# Fitting a nanobody to an eL8/eL30/eS12/Gadd45 domain

The surface this nanobody covers is made mostly of helices and loops and reaches the target's C-terminal tail, mixing charged and amide side chains with small nonpolar patches. The target is a ribosomal protein eL8/eL30/eS12/Gadd45 domain-containing protein.

Target sequence: MITTKQRLLQLLGLAQRASKIVSGEPQVLTAIRTQSAKLVFVGSDSGQATAKKIRDKCHYYQIDITEALSKQELSMALGRKRTVIAVVDQGFAKKMAQLVNQMQTG

Starting nanobody: EVQLVESGGGVVQPGRSLRLSCAASGFTISDYKMHWVRQAPGKGLEWIGNIWSDGSIIYNPSLKSLVTISRDDSTNTLYLQMNSLRAEDTAIYYCARLYLLSYGSGYWGKGTLVTVSS

Modelled complex:
Amino acid sequence: MITTKQRLLQLLGLAQRASKIVSGEPQVLTAIRTQSAKLVFVGSDSGQATAKKIRDKCHYYQIDITEALSKQELSMALGRKRTVIAVVDQGFAKKMAQLVNQMQTG
Amino acid sequence: EVQLVESGGGVVQPGRSLRLSCAASGFTISDYKMHWVRQAPGKGLEWIGNIWSDGSIIYNPSLKSLVTISRDDSTNTLYLQMNSLRAEDTAIYYCARLYLLSYGSGYWGKGTLVTVSS
Repeated sequence: MITTKQRLLQLLGLAQRASKIVSGEPQVLTAIRTQSAKLVFVGSDSGQATAKKIRDKCHYYQIDITEALSKQELSMALGRKRTVIAVVDQGFAKKMAQLVNQMQTG
Repeated sequence: EVQLVESGGGVVQPGRSLRLSCAASGFTISDYKMHWVRQAPGKGLEWIGNIWSDGSIIYNPSLKSLVTISRDDSTNTLYLQMNSLRAEDTAIYYCARLYLLSYGSGYWGKGTLVTVSS
């Protein structure tokens, strides 16, 4: 039995192996602007300036964004140090968004 | 001004069906991903599902057999059809336009109360 978060981390790993993850702030901002980003993750413990910059661009271009995972969790799932990433495949993005929505309680 | 107004709640008997409406104003509903969320008494928020701008509908798997989401673009209205209602479906039902995938962001309606009682 694995948790919803564990399923999300596994799915991120699969998306990385399928070359559907764009990493790094300049590359993610380009993906947002061009609409290739379908879901953006910003580490929940990222600096406020970085988080605000990414959130504002996602809002402007109507790209989904989540802070459901820490930088450490993102890095573990992707096998490299990551602060911000974009999922550039709609199928992966919809399934990940489903898992994120399930994780939220309020 | 963005507004979301839910309606259609009330007291219903177990086993009955109910359709909730969410009237949107201030934006075109088909341009955004729209969500249904509920909160049972004394519980946290539970995501029901959403409809994407392209018309794709994604449900919380635990509720998928009980609900149907639809959207009428001509009336700018989102719907939640609920069937075979049970006492545990008693909750305040909200529609929301979320962009941060967080209940603390976006635009929410005030909710409509559904009470399932024999």

All structures and outcomes here come from prediction, and none has been measured. Residues are numbered sequentially along each chain, not by an antibody scheme.

At the start, the binder's CDR1 loop meets target Q62 and D64, and CDR2 lies against the helix bearing target K94, A97 and Q98. CDR3 spans from target R55 to Q104, while framework residues cover the end of the helix and the tail. Every replacement is made in the binder, on the running best, which is initially the starting nanobody.

## L100→I

L100 in CDR3 rests against target R55 and I65. What happens when it becomes isoleucine?

The design scores below the starting nanobody, which remains the running best. The prediction cannot place it reliably on the target. Isoleucine branches right beside the backbone, which may restrict the shape of the loop.

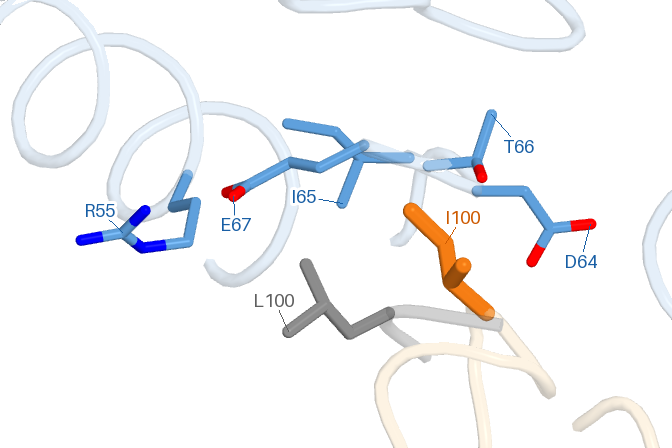
L100→I laid onto the earlier design's pose, with the old side chain gray, the new one orange and target residues, including R55 and I65, blue. Dashes in these pictures mark polar contacts in a single prediction; the discussion ignores those that don't recur across predictions.

## L101→Q

L101 in CDR3 touches target T66, A97 and V100 and has a backbone hydrogen bond to target Q104. How does glutamine fare here?

Computed binding goes down, so leucine stays. No dependable pose emerges, but a polar amide is probably a poor partner for the nonpolar patch formed by target A97 and V100.

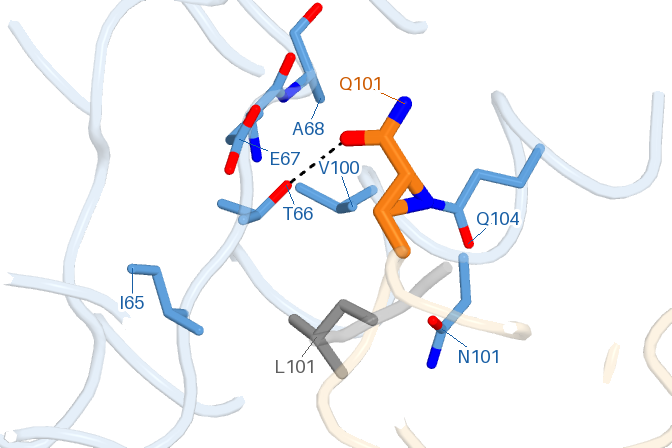
L101→Q near target T66, V100 and Q104.

## Y59→T/Y99→H

Y59 in CDR2 has a backbone hydrogen bond to target Q98, and Y99 in CDR3 leans on target H59. What if they become threonine and histidine?

The pair comes out behind in the prediction and is dropped. Its position on the target is uncertain, and the loss cannot be assigned to either replacement alone.

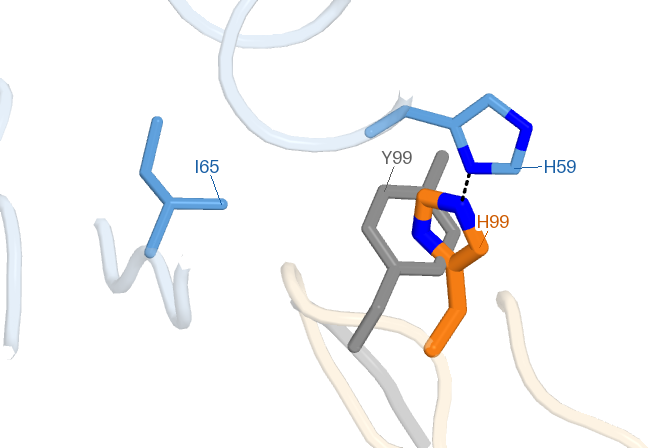
Y99→H, one replacement of the pair, beside target H59 and I65.

## Y103→F

Y103 in CDR3 lies against target Q104 and has a backbone hydrogen bond to it. What does removing the tyrosine hydroxyl do?

This design is predicted to bind better and becomes the running best. F103 still lies against target Q104, and the hydrogen bond, missing from this model, reappears in later ones. The contacts do not explain the gain, though a plain ring may be easier to bury than one carrying a hydroxyl.

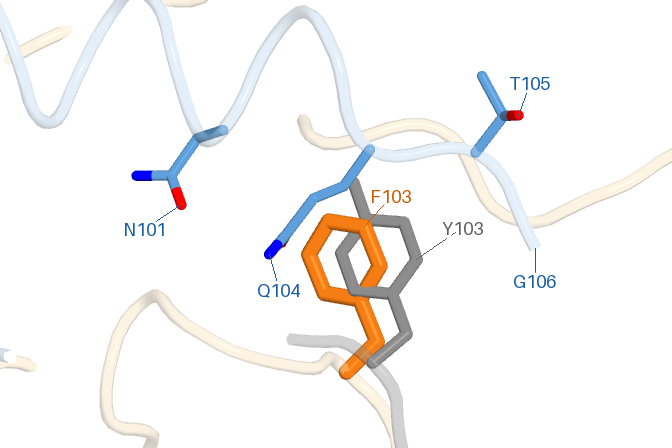
Y103→F beside target N101, Q104, T105 and G106.

## L101→Y

Binder L101 now touches target T66, pairs backbone to backbone with target I65 and keeps its hydrogen bond to target Q104. How does tyrosine compare?

It scores far below the running best and is set aside. The model finds no convincing placement. Taken with the glutamine result, this suggests a site that suits a moderately sized nonpolar side chain and lacks room for a tyrosine ring.

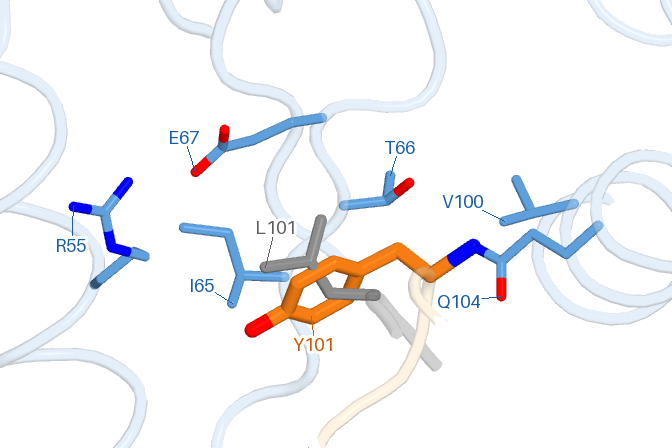
L101→Y among target I65, T66, V100 and Q104.

## D54→N

D54 in CDR2 forms a salt bridge with target K94. What follows when neutral asparagine takes its place?

Computed binding goes down sharply, and aspartate is retained. The variant has no trustworthy pose. Since the two side chains are nearly the same shape, the lost negative charge is the likely cause.

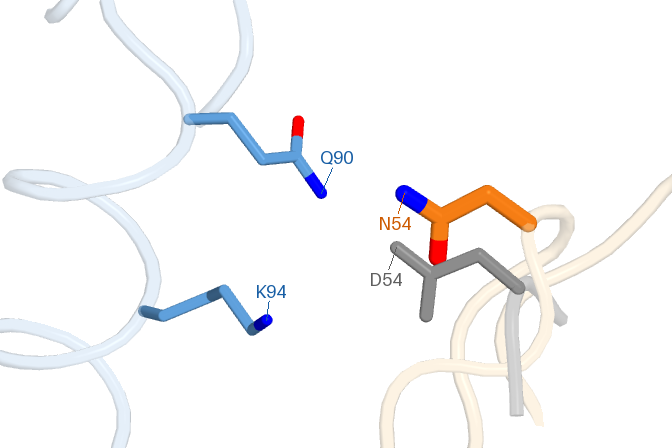
D54→N near target Q90 and K94.

## L100→H

In the running best, binder L100 touches target I65. What difference does histidine make?

The two designs score about level, so leucine remains. H100 reaches target R55, I65 and E67 and hydrogen-bonds to E67. Elsewhere, binder I58 gains contact with target K94, and binder Y99 with target I65. The added contacts bring no predicted benefit, perhaps because partly burying a polar ring has its own cost.

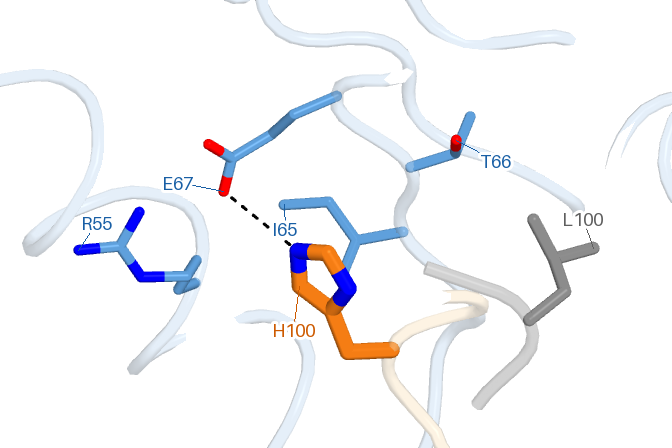
L100→H near target R55, I65 and E67, with the old binder laid onto the new pose.

## W52→Y

W52 in CDR2 covers target K94 and A97. What is the effect of the smaller ring of tyrosine?

The replacement is predicted to be helpful and is carried forward. Y52 stays against target K94 but loses the contact with A97. The smaller ring may sit more comfortably beside the lysine, although the contacts alone do not account for the improvement.

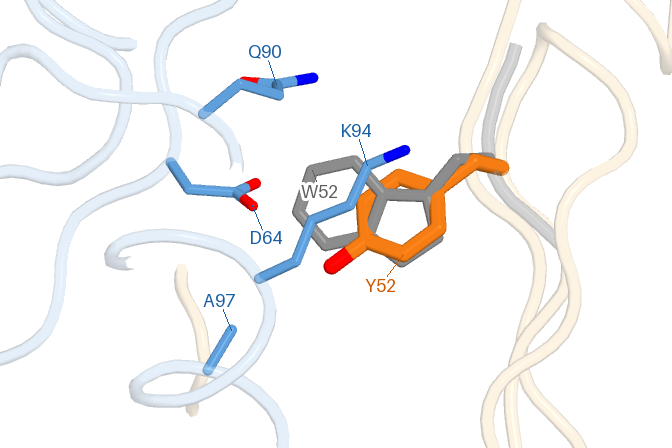
W52→Y with target D64, Q90, K94 and A97.

## L100→G

Binder L100 now rests on target R55 and I65. What if glycine removes the side chain altogether?

The design comes out ahead in the prediction and takes over as the running best. G100 only grazes target D64 and I65. With isoleucine behind leucine, histidine level and glycine ahead, backbone freedom seems to matter more here than side-chain contact, possibly by helping neighboring binder L101 settle into place.

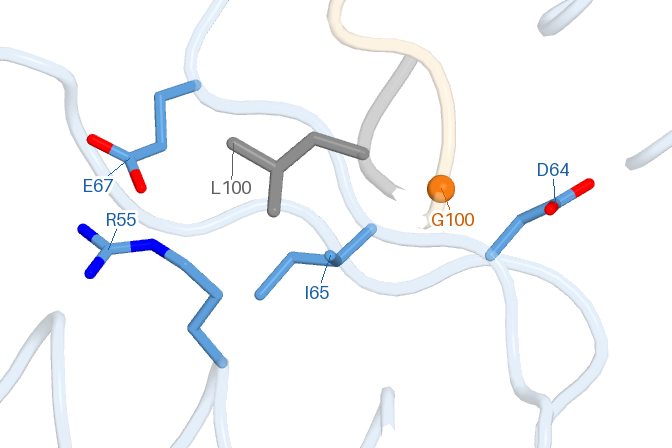
L100→G near target R55, D64, I65 and E67.

## Y99→N

Binder Y99 leans on target H59. How does the smaller, polar asparagine do in its place?

Computed binding is essentially unchanged, and the replacement is not kept. N99 also touches target H59, which suggests that this contact does not require an aromatic ring.

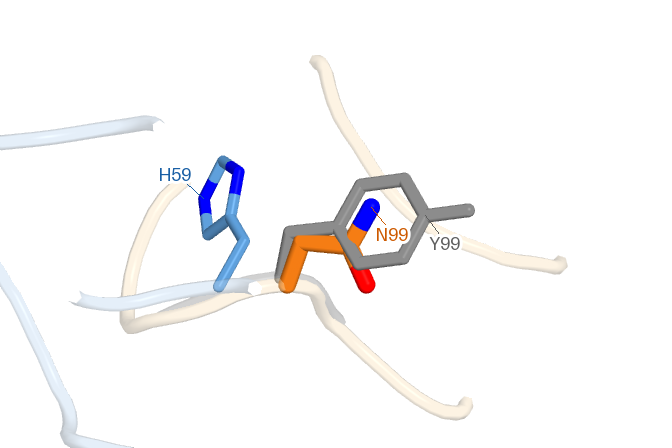
Y99→N beside target H59.

## S56→E

S56 in CDR2 hydrogen-bonds to target K94. What comes of putting negatively charged glutamate there?

The prediction is about even, so the running best keeps serine. E56 makes a salt bridge with target K94. The attraction may be offset by the cost of holding a long, flexible side chain still and stripping away its water.

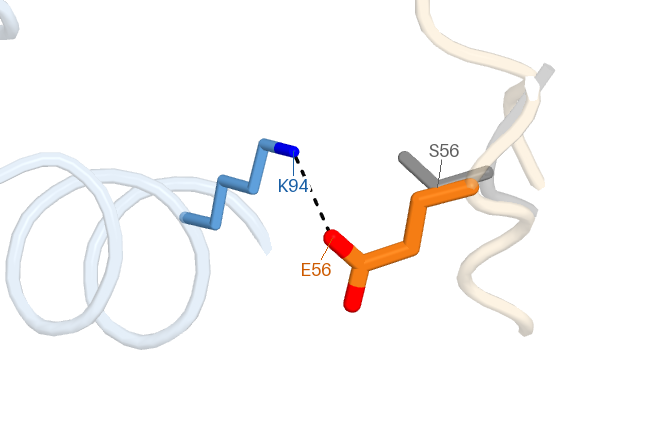
S56→E beside target K94.

## F103→W

Binder F103 lies against target Q104, with a backbone hydrogen bond to it. What does the larger ring system of tryptophan do?

It is predicted to bind worse, and phenylalanine stays. W103 still touches target Q104 but shows no hydrogen bond. Its extra bulk may fit less neatly against the target's tail.

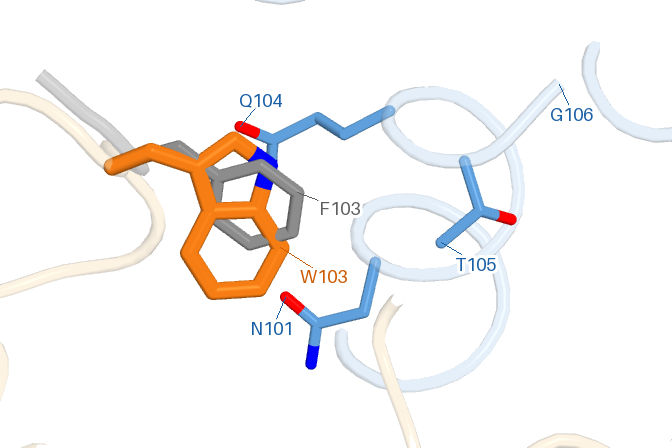
F103→W near target N101, Q104, T105 and G106.

## I58→V

I58 in CDR2 sits against target Q98. What happens when it is trimmed to valine?

The replacement is predicted to be harmless, but it offers no gain and is not adopted. V58 maintains the contact with target Q98, so the extra carbon of isoleucine probably contributes little.

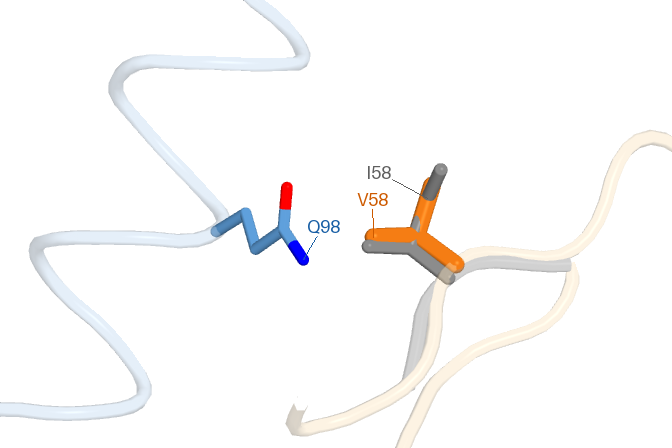
I58→V beside target Q98.

## F103→Q

Binder F103 meets target Q104 through close contact and a backbone hydrogen bond. How does the design respond to glutamine at this position?

It comes out far behind in the prediction and is discarded. Q103 merely brushes target V100, Q104 and T105. Binder S102 gains contact and hydrogen bonds with target N101, but binder L101 loses its backbone bonds to target I65 and Q104, and framework L45 leaves target G106. The ring therefore appears to brace the surrounding interface, with phenylalanine the best fit among the aromatics tried.

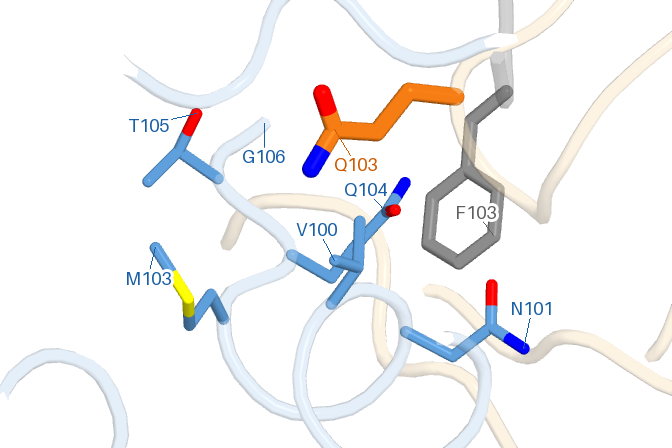
F103→Q among target V100, N101, Q104, T105 and G106.

## Y99→W

Binder Y99 still has target H59 as its partner. What changes with tryptophan?

The design scores about the same as the running best, which stands. W99 spreads over target R55, H59 and I65 and hydrogen-bonds to H59. Since asparagine also scores level, side-chain size seems to count for little here.

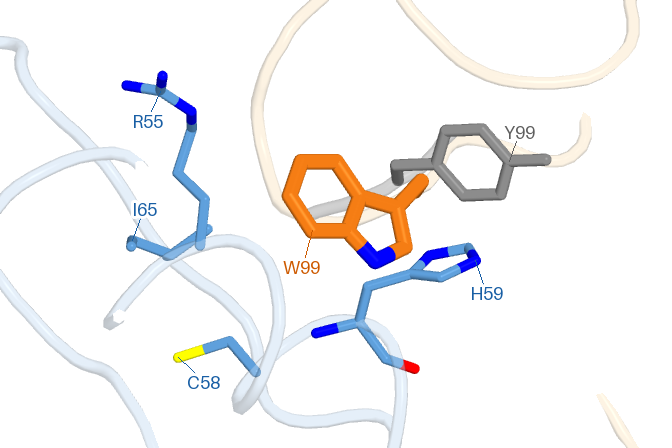
Y99→W near target R55, C58, H59 and I65.

## S56→D/Y99→K

Binder S56 hydrogen-bonds to target K94, while binder Y99 touches target H59. What do aspartate and lysine do together in these positions?

Computed binding goes up, and both replacements enter the running best. D56 joins binder D54 in salt-bridging to target K94, and K99 keeps the contact with target H59. Aspartate is shorter than glutamate and may form the bridge at less cost. Neither replacement is tested alone, however, so the gain could come from either or both.

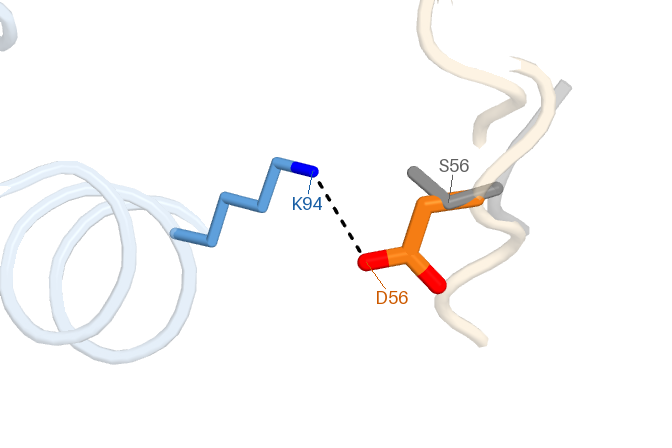
S56→D, one replacement of the pair, beside target K94.

## S105→D

S105 in the binder's CDR3 has no consistent contact with the target. What happens with aspartate there?

Predicted binding holds about steady, and serine is kept. D105 hydrogen-bonds to target H59, and binder K99 gains a backbone hydrogen bond to the same histidine. These bonds may do little more than replace ones made with water.

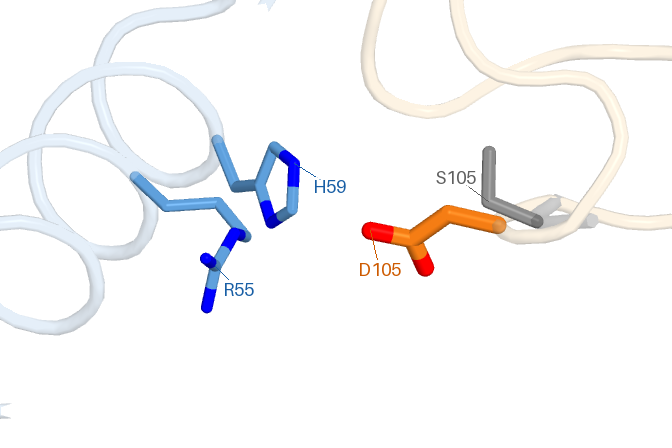
S105→D near target R55 and H59.

## Y59→L

Binder Y59 has a backbone hydrogen bond to target Q98. Where does leucine leave the design?

It scores roughly level, so tyrosine stays. L59 makes only glancing contact with target Q98, suggesting that neither the ring nor that hydrogen bond is essential.

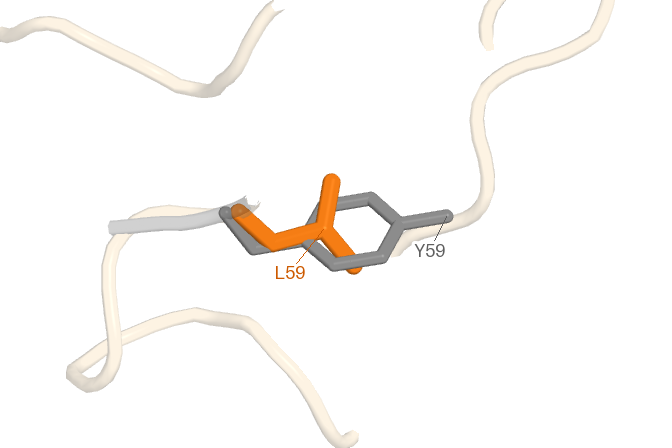
Y59→L, with no target residue close enough to be drawn.

## Y103→F/W52→Y/L100→G/S56→D/Y99→K

The best design overall carries these replacements. It is predicted to bind far better than the starting nanobody, and its interface is modelled with confidence.

Final nanobody: EVQLVESGGGVVQPGRSLRLSCAASGFTISDYKMHWVRQAPGKGLEWIGNIYSDGDIIYNPSLKSLVTISRDDSTNTLYLQMNSLRAEDTAIYYCARLKGLSFGSGYWGKGTLVTVSS

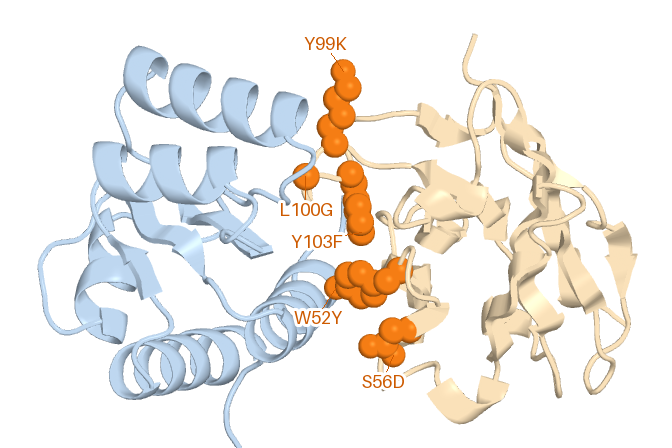
The whole final complex, with the target pale blue, the binder pale orange and the side chains that differ from the start as orange spheres.

## What does this target want from a binder?

In CDR2, the predictions favor negative charge and an aromatic ring around target K94. Binder D54 supplies a salt bridge that neutral asparagine cannot, and tyrosine is preferred to tryptophan at position 52. Binder D56 also bridges to the lysine, although its predicted benefit is seen only together with binder K99.

In CDR3, they favor glycine at 100, leucine at 101 and phenylalanine at 103. In the final model, L101 nestles among target L39, D64, T66, A97 and V100, with backbone hydrogen bonds to target I65 and Q104, while F103 lies against target Q104. Binder positions 58, 59, 99 and 105 tolerate the single replacements tried.

The modelled interface also includes a salt bridge from binder K33 to target D64, and framework L45, W47 and P61 against the target's last helix and tail. These positions are never varied, so their importance is untested.

The predictions argue against neutralizing binder position 54, placing isoleucine at 100, putting a polar or bulky side chain at 101, and enlarging or removing the ring at 103. Extra contacts alone do not reliably raise computed binding on this surface, which appears to reward a close fit at a few positions.